# Reading a Predicted Interface, One Change at a Time

A tryptophan stands in a loop of this target, and any binder that docks here has to deal with its broad aromatic face. Around it lie greasy helix and strand side chains, with acids and arginines at the rim.

The target is an ABM domain-containing protein, and the binder is a 69-residue minibinder. The structures are computed, and so are the outcomes: each change is judged by a structure prediction model's own score for the interface, not by a measurement.

Target sequence: MIAVLFEAFPAEGKWDEYLDIAAELRPELSKLPGFIAIERFQSLTNPKKVLSLSFWQDESAISQWRAMEKHRIAQKQGRESVFEHYRLRVASVLRDYGMTEREQAPLDSQVIHNEQH

Starting binder: SSSEENRKELIAELKELIEEFIKNGFPKEIAESAFDTLIKFAEKHPGVKKDFIVEAATIFLSQAAAASQ

Modelled complex:
């Protein structure tokens, strides 16, 4: 399972417009092979900072981030900016457990479940 | 005229964006559905600038591309 951590600072007054577009596109994102979930959070210590957290099965043959970054750079000249800045992290989930979902809680036999298949 | 030209530019830019996603492995059917959704959004929200729509769509859809490892 892959976690995508998108940290961003929305441009002043642009947050609501971005959320509207994101809400319209979310059904399309949720149709993608390997999509699990997405949730957005606002930082308690820095209210201008948001986190978009998504989870993926790592089984999808989806486009490379580098190609999308090149397209974004080429389009950004003369464009209205959605974010002042952002940072993206892609991580492998080693363990996934909760208060009631204990199968992957810290036990040696759970290492295989933390690897994406 | 200016509004119509701006709309034609939006359509051309969104087509280019969606084709780039497809070339890089984004599912064609889903990419085309996203294109239709964004065109309808722009028609419903004429106050939202085309450049903003294209950038927001690029950033949002790129989260899926980041997961393709």
């Amino acid at each position: 399972m892959i976690a995508v951590l998108f940290e961003a600072f929305p441009a002043e007054g642009k947050w609501d417009e971005y959320l509207d577009i994101a809400a319209e596109l979310r059904p399309e994102l949720s149709k993608l092979p390997g999509f699990i979930a997405i949730e957005r959070f606002q930082s308690l210590t820095n209210p201008k900072k948001v986190l978009s957290l998504s989870f993926w099965q790592d089984e999808s043959a989806i486009s490379q981030w580098r190609a999308m970054e090149k397209h974004r750079i080429a389009q950004k000249q003369g464009r209205e900016s959605v974010f002042e800045h952002y940072r993206l992290r892609v991580a492998s989930v080693l363990r996934d457990y909760g208060m009631t979902e204990r199968e992957q809680a810290p036990l040696d036999s759970q290492v295989i479940h933390n690897e994406q298949h | 005229s200016s509004s119509e030209e701006n709309r034609k530019e939006l359509i051309a830019e969104l087509k280019e964006l969606i084709e780039e996603f497809i070339k890089n492995g984004f599912p064609k059917e889903i990419a085309e559905s996203a294109f239709d959704t964004l065109i309808k959004f722009a028609e419903k929200h004429p106050g939202v600038k085309k450049d903003f729509i294209v950038e927001a769509a690029t950033i949002f859809l790129s989260q899926a591309a980041a997961a393709s490892q």

The tryptophan is the target's W65. Nearby, target residues Y18, I21 and L25 line a helix, F6 and W56 sit on strands, and R72 and R79 bring positive charge. The binder covers this surface with three helices. In each round, changes are made to the best design so far, called the baseline.

## 1. T37I

What happens when T37, on the binder's helix 2, becomes isoleucine? The modelled interface improves, and the change joins the baseline. T37 rests against the target's E24. I37 keeps that neighbour and also reaches E28. A larger, fully nonpolar side chain probably covers more of the carbon-rich part of these glutamates than threonine can.

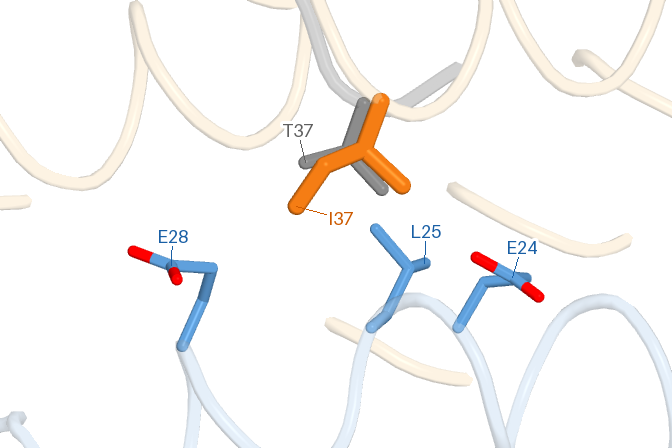
Close-up of T37I, with the old side chain gray, the new one orange and target residues E24, L25 and E28 blue. The close-ups each come from a single predicted structure, whose polar contacts are dashed; the text goes by what most predictions agree on, which may be fewer bonds.

## 2. E13R + S62E

Can charge be rearranged on two helices at once, with E13R on helix 1 and S62E on helix 3? The pair is predicted to boost binding, and both changes are carried forward. E13 has only light contact with the target's R72 and R79, and R13 has no lasting contact. S62 sits against E69, while E62 forms salt bridges with R72 and R79. Opposite charges plausibly help at position 62, though the two changes are never separated.

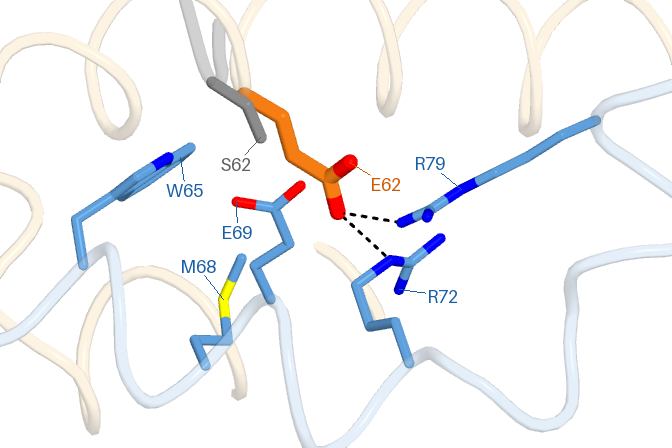
Close-up of S62E beside target residues W65, M68, E69, R72 and R79.

## 3. L38F + I59M

Does the greasy core accept other greasy shapes, L38F on helix 2 and I59M on helix 3? The modelled interface deteriorates sharply, so the baseline stays. L38 lies on the target's L25, and I59 nestles among F6, R79, V82 and F83. With both replaced, the model no longer places the binder with confidence, so there are no new contacts to trust. Which change does the harm cannot be told.

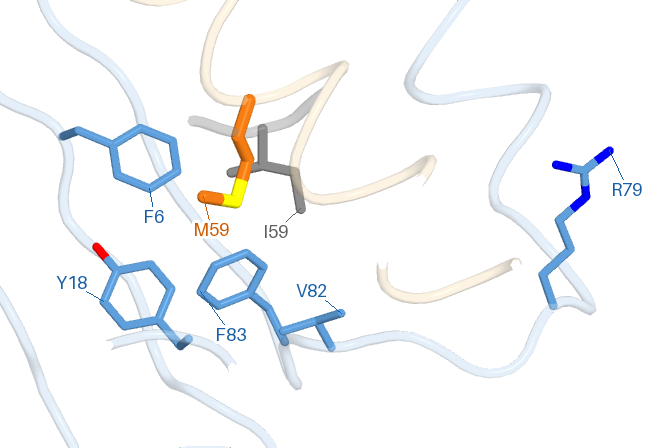
Close-up of I59M with target residues F6, Y18, R79, V82 and F83.

## 4. P27N + A67V

What if P27, in the loop after helix 1, turns polar while A67, near the end of helix 3, grows into valine? Together, P27N and A67V are predicted to diminish binding greatly, and neither is kept. P27 leans on the target's L32 and P33, and A67 touches W56. The new model offers no dependable placement for either residue. Polar asparagine may suit the greasy L32 less well, but the pair hides each change's share.

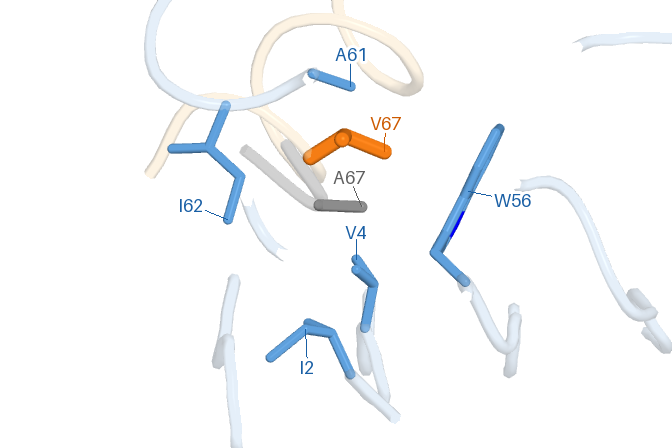
Close-up of A67V near target residues I2, V4, W56, A61 and I62.

## 5. E20D + L61A

Both side chains shrink here, E20D on helix 1 and L61A on helix 3: is a closer, smaller fit enough? The modelled interface deteriorates by a large margin, and the baseline is unchanged. E20 only grazes the target's M68 and H71, yet D20 gains a salt bridge with K70 and a hydrogen bond to H71. L61 has slight contact with W65, and A61 has slight contact with M68. The new polar contacts do not explain the loss.

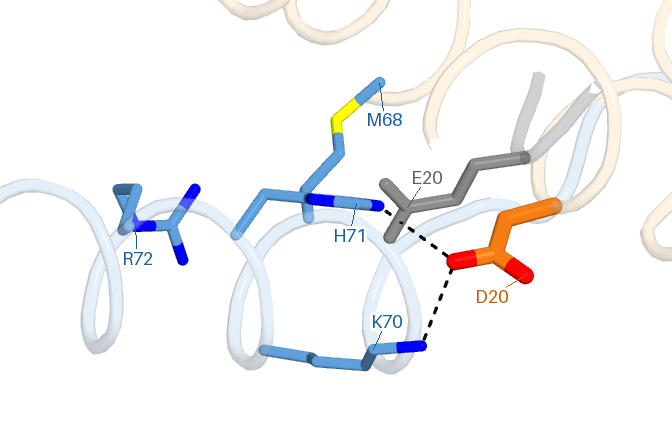
Close-up of E20D with target residues M68, K70, H71 and R72.

## 6. L17H + L38M

How does the model rate L17H on helix 1 combined with L38M on helix 2? It is predicted to diminish binding severely, so both are dropped. Residue 17 has no lasting target contact before or after. At position 38, leucine touches the target's L25, and methionine touches L25 and I21 as well. The added contact points the other way from the outcome, and the contacts give no clear reason for it.

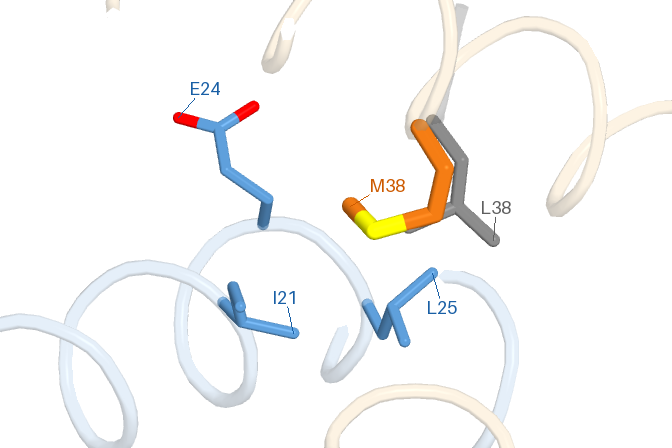
Close-up of L38M against target residues I21, E24 and L25.

## 7. T58E

T58 sits on helix 3, close to the target's R79. Would an acid there, T58E, find a partner? The modelled interface deteriorates strongly, and T58 remains. Threonine makes only faint contact with R79, and with glutamate the model loses any reliable placement of the binder. Opposite charge nearby is not enough in this prediction, and the contacts cannot say why.

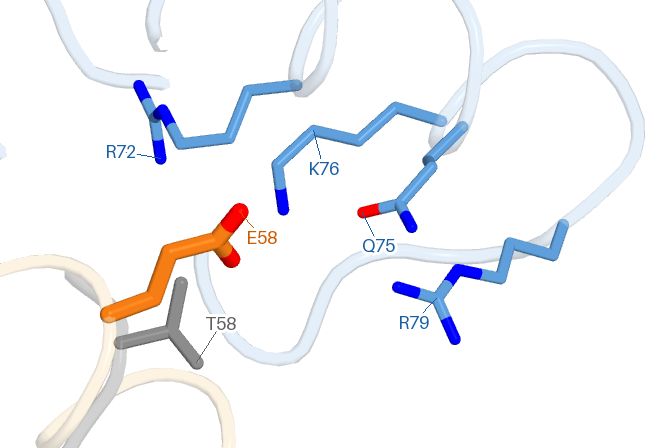
Close-up of T58E with target residues R72, Q75, K76 and R79.

## 8. A57G + T58E

Does the same acid fare differently with a glycine beside it, A57G + T58E? This pair, too, is predicted to diminish binding by a wide margin, and the baseline holds. A57 lightly touches the target's I21 and L25, and G57 has no steady contact. E58 now lies against R72, but no salt bridge appears. Elsewhere, V48 loses E17 and A56 loses V82. The smaller glycine may give up some greasy contact, but its own effect is not isolated.

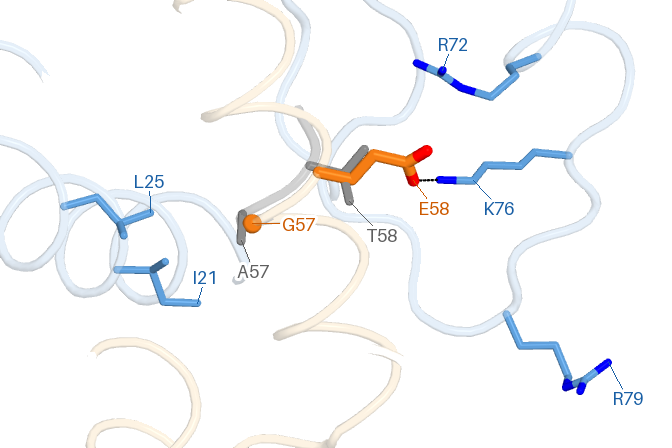
Close-up of T58E and A57G with target residues I21, L25, R72, K76 and R79.

## 9. E55G

What does E55, on helix 3, contribute? Remove its side chain with E55G, and the modelled interface deteriorates, plainly though not drastically, so E55 is retained. The glutamate sits against the target's G78. Glycine keeps only faint contact with G78, R79 and V82. Nearby, A56 loses V82 and I53 loses I21. Losing both the bulk and the charge of glutamate is a likely cause.

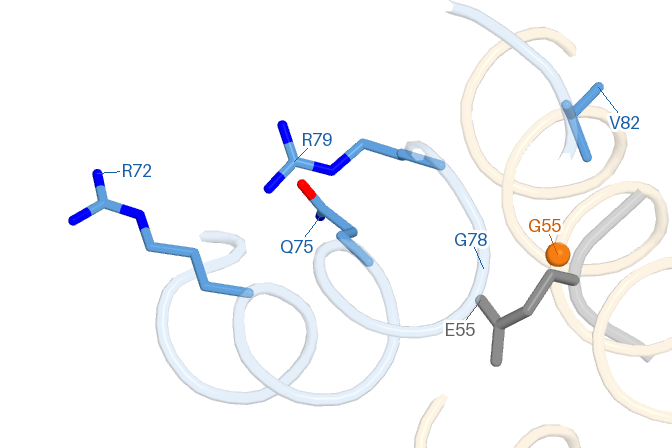
Close-up of E55G with target residues R72, Q75, G78, R79 and V82.

## 10. F26D + S68L

Could the binder trade an aromatic for an acid in its loop, F26D, while S68L makes the end of helix 3 greasier? The pair is predicted to diminish binding heavily and is set aside. F26 covers the target's L32 and W65, and S68 hydrogen-bonds to the backbone of I62. Neither replacement has a placement the model trusts. A charged aspartate is probably a poor substitute for phenylalanine beside greasy neighbours, though S68L may share the blame.

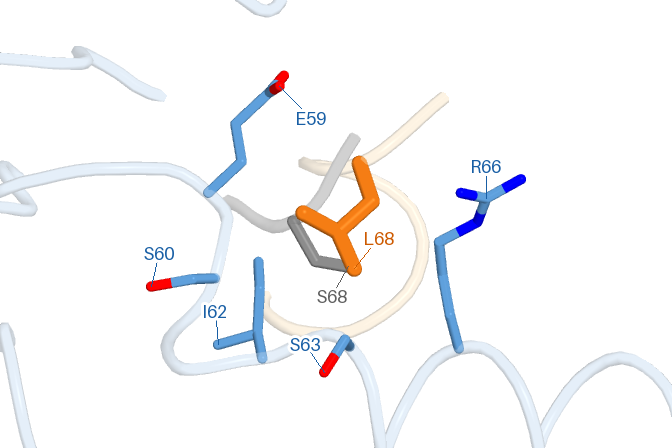
Close-up of S68L near target residues E59, S60, I62, S63 and R66.

## 11. A65Y

A65, on helix 3, meets the target's W65. Would a second aromatic, A65Y, make more of that meeting? The modelled interface deteriorates badly, and alanine stays. Y65 ends with no steady target contact at all, while N24 loses M68 and F60 loses Y18. Tyrosine is much larger than alanine, and the likeliest reading is that this spot lacks room for it.

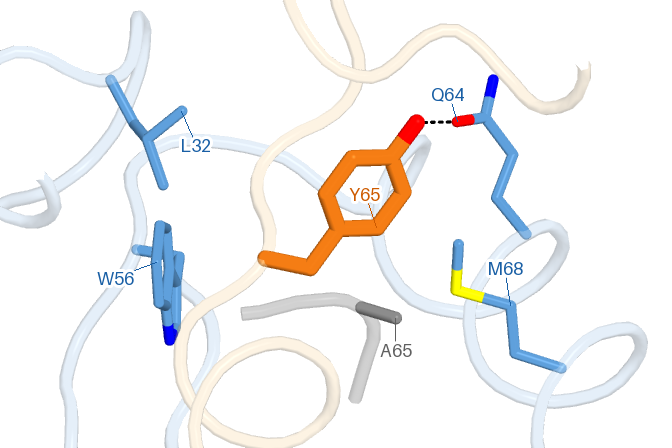
Close-up of A65Y, the old binder laid onto the new pose, with target residues L32, W56, Q64 and M68.

## 12. Q63I

Q63 on helix 3 touches the target's F6 and hydrogen-bonds to Y18 and S52. Is it better as a purely greasy residue, Q63I? This change is predicted to diminish binding substantially, and Q63 is kept. Isoleucine still rests on F6, but both hydrogen bonds vanish, as an all-carbon side chain cannot make them. That loss probably matters.

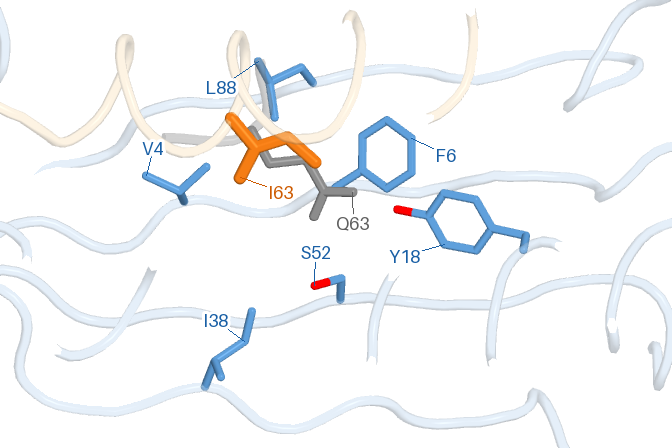
Close-up of Q63I with target residues V4, F6, Y18, I38, S52 and L88.

## 13. F41M

Can flexible methionine stand in for the ring of F41 on helix 2? With F41M the modelled interface deteriorates markedly, and the phenylalanine stays. Both side chains touch the same target residues, D20, I21 and E24, so the contact list hardly separates them. Losing the aromatic ring may be what counts, but that is only an inference.

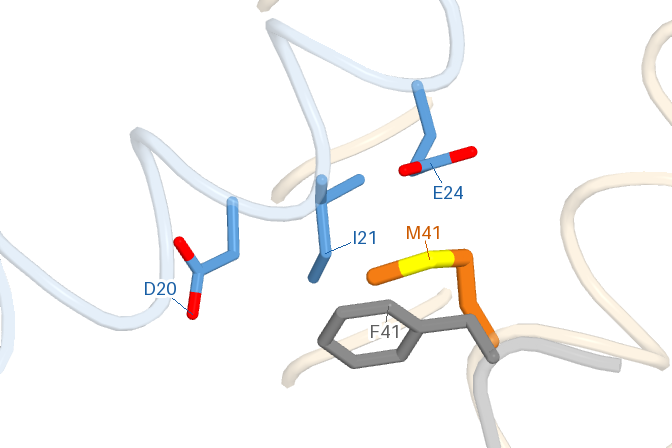
Close-up of F41M with target residues D20, I21 and E24.

## 14. F52M + F60L

Two phenylalanines on helix 3 change together, F52M + F60L: does the interface tolerate losing both rings? It is predicted to boost binding, and both changes enter the baseline. M52 keeps the target's K14, E17, Y18 and V82 but gives up I21. L60 keeps Y18, A22 and L25, gains I21, and leaves R26 and L29. Both replacements remain nonpolar, which fits this surface, yet the contacts alone do not explain the gain or show which change matters.

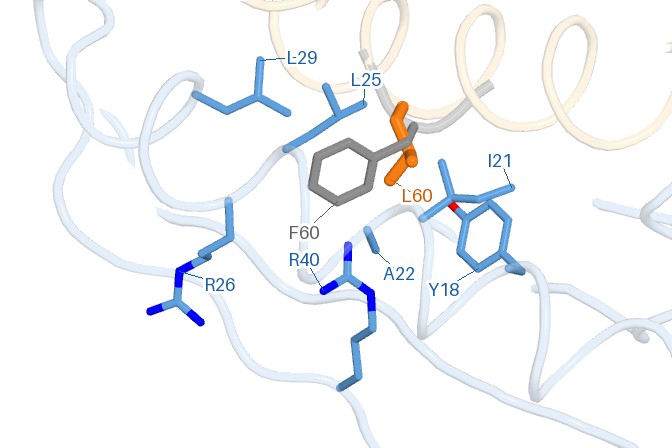
Close-up of F60L with target residues Y18, I21, A22, L25, R26, L29 and R40.

## 15. Q63Y

Position 63 returns, now with an aromatic that also carries a hydroxyl: what does Q63Y do? The modelled interface deteriorates greatly, so glutamine remains. Y63 spreads over the target's V4, F6, W65 and L88, a wider contact than glutamine's hold on F6. The hydrogen bond to Y18 is gone, however, and its loss may outweigh the added greasy contact.

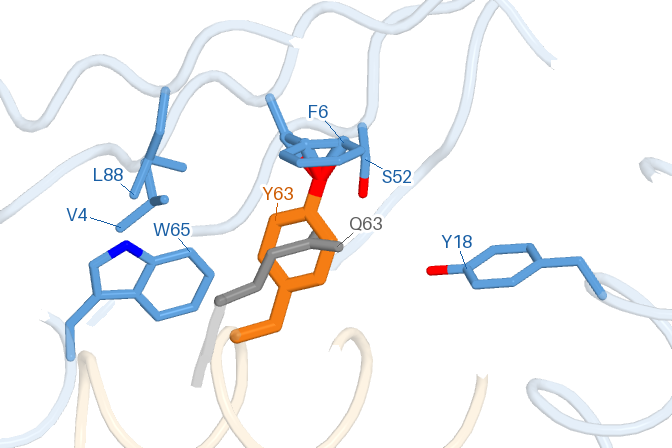
Close-up of Q63Y with target residues V4, F6, Y18, S52, W65 and L88.

## 16. N24S + Q63H

Would histidine suit position 63, with N24S altering helix 1 at the same time? The combination is predicted to diminish binding by a large amount, and the baseline stands. H63 touches the target's F6 and L88 but lacks the hydrogen bond to Y18, a loss that may again be costly. At position 24, both asparagine and serine make only slight contact. Since the changes come together, neither can be blamed alone.

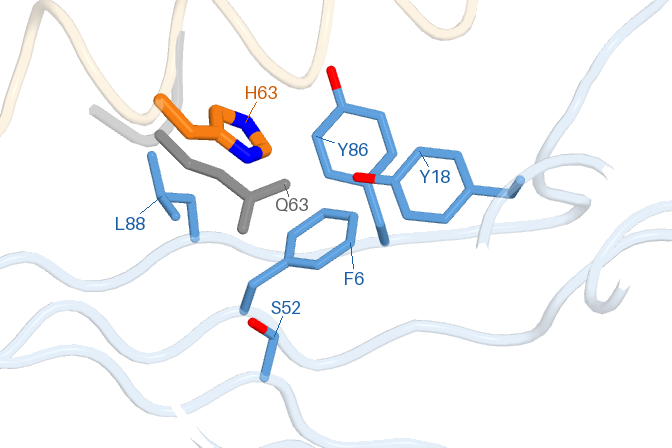
Close-up of Q63H with target residues F6, Y18, S52, Y86 and L88.

## 17. A65E

What if A65 becomes an acid instead, A65E, within reach of the target's R72? The modelled interface deteriorates, clearly but less severely than many others, and alanine is kept. E65 still touches W65 and gains a salt bridge with R72, while the salt bridge between the binder's K49 and the target's E80 disappears. Perhaps the larger side chain disturbs the fit, despite its favourable charge.

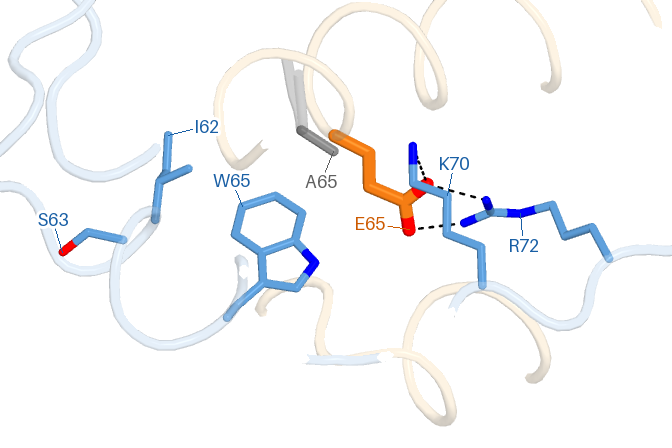
Close-up of A65E with target residues I62, S63, W65, K70 and R72.

## 18. A66R

Next along helix 3, A66 lightly touches the target's L88 and V90. Can a long, positive side chain, A66R, reach further? It does, but it is predicted to diminish binding strongly, and A66 stays. R66 meets W65 and L88 and forms a salt bridge with E69, yet it also comes near R72. Repulsion between like charges is one plausible cost.

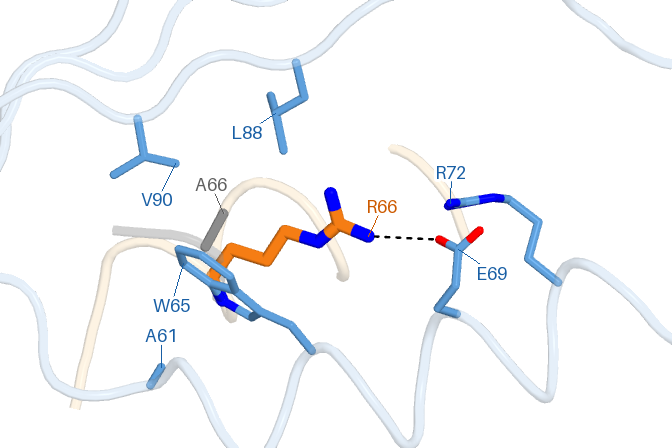
Close-up of A66R with target residues A61, W65, E69, R72, L88 and V90.

## 19. E55L

Position 55 lies against the target's V82. Does a greasy side chain, E55L, do better there than the acid? The modelled interface deteriorates to a plain degree, and E55 stays. L55 holds V82 and adds F83, so contact is not what is missing. The lost negative charge may be, as it is with glycine at this position.

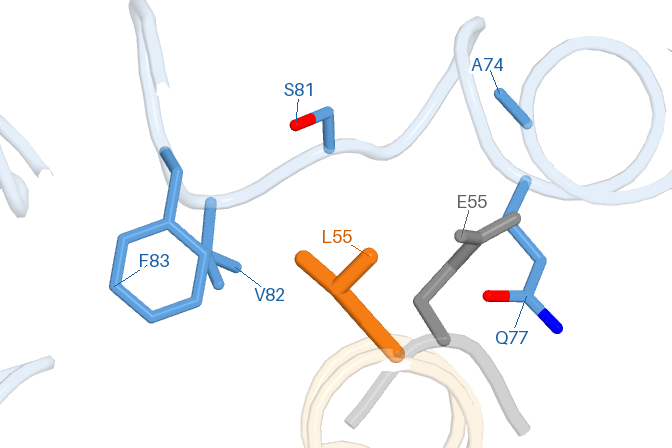
Close-up of E55L with target residues A74, Q77, S81, V82 and F83.

## The final design

The best design carries T37I, E13R, S62E, F52M and F60L, and its predicted interface is far better than that of the start.

Final binder: SSSEENRKELIARLKELIEEFIKNGFPKEIAESAFDILIKFAEKHPGVKKDMIVEAATILLEQAAAASQ

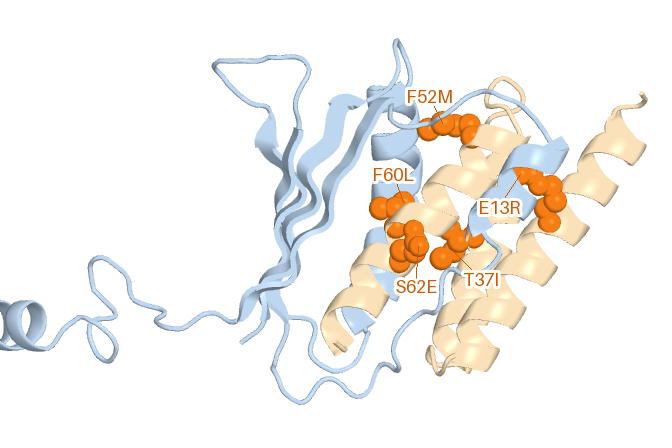
The whole final complex, target pale blue and binder pale orange, with side chains that differ from the start as orange spheres.

## What this target wants from a binder

The predictions favor a greasy center. On helix 2, I37, L38 and F41 cover the target's E24, L25, I21 and neighbouring residues. Isoleucine beats threonine at 37, and phenylalanine beats methionine at 41. Leucine at 38 is the safe choice, though its alternatives were tried only in pairs. On helix 3, M52, I59 and L60 meet Y18 and the residues around it. Methionine at 52 and leucine at 60 do well together, with their separate effects unknown.

Polarity is favored in particular places. Q63 pairs contact with F6 and a hydrogen bond to Y18, and isoleucine, tyrosine and, alongside N24S, histidine all fare much worse. E55 outperforms both glycine and leucine. E62 faces arginines and belongs to a successful pair, but an acid at 58 fails both alone and beside A57G, so a nearby opposite charge is no guarantee.

Small residues suit the part of helix 3 near W65 and W56. A65 beats tyrosine and glutamate, and A66 beats arginine. A67 probably belongs with them, though valine was tried only alongside P27N. In the loop, F26 and P27 cover L32, and polar replacements there appear only in failing pairs. The broader lesson is to avoid bulk near the tryptophans, and not to assume that more contacts mean a better predicted interface.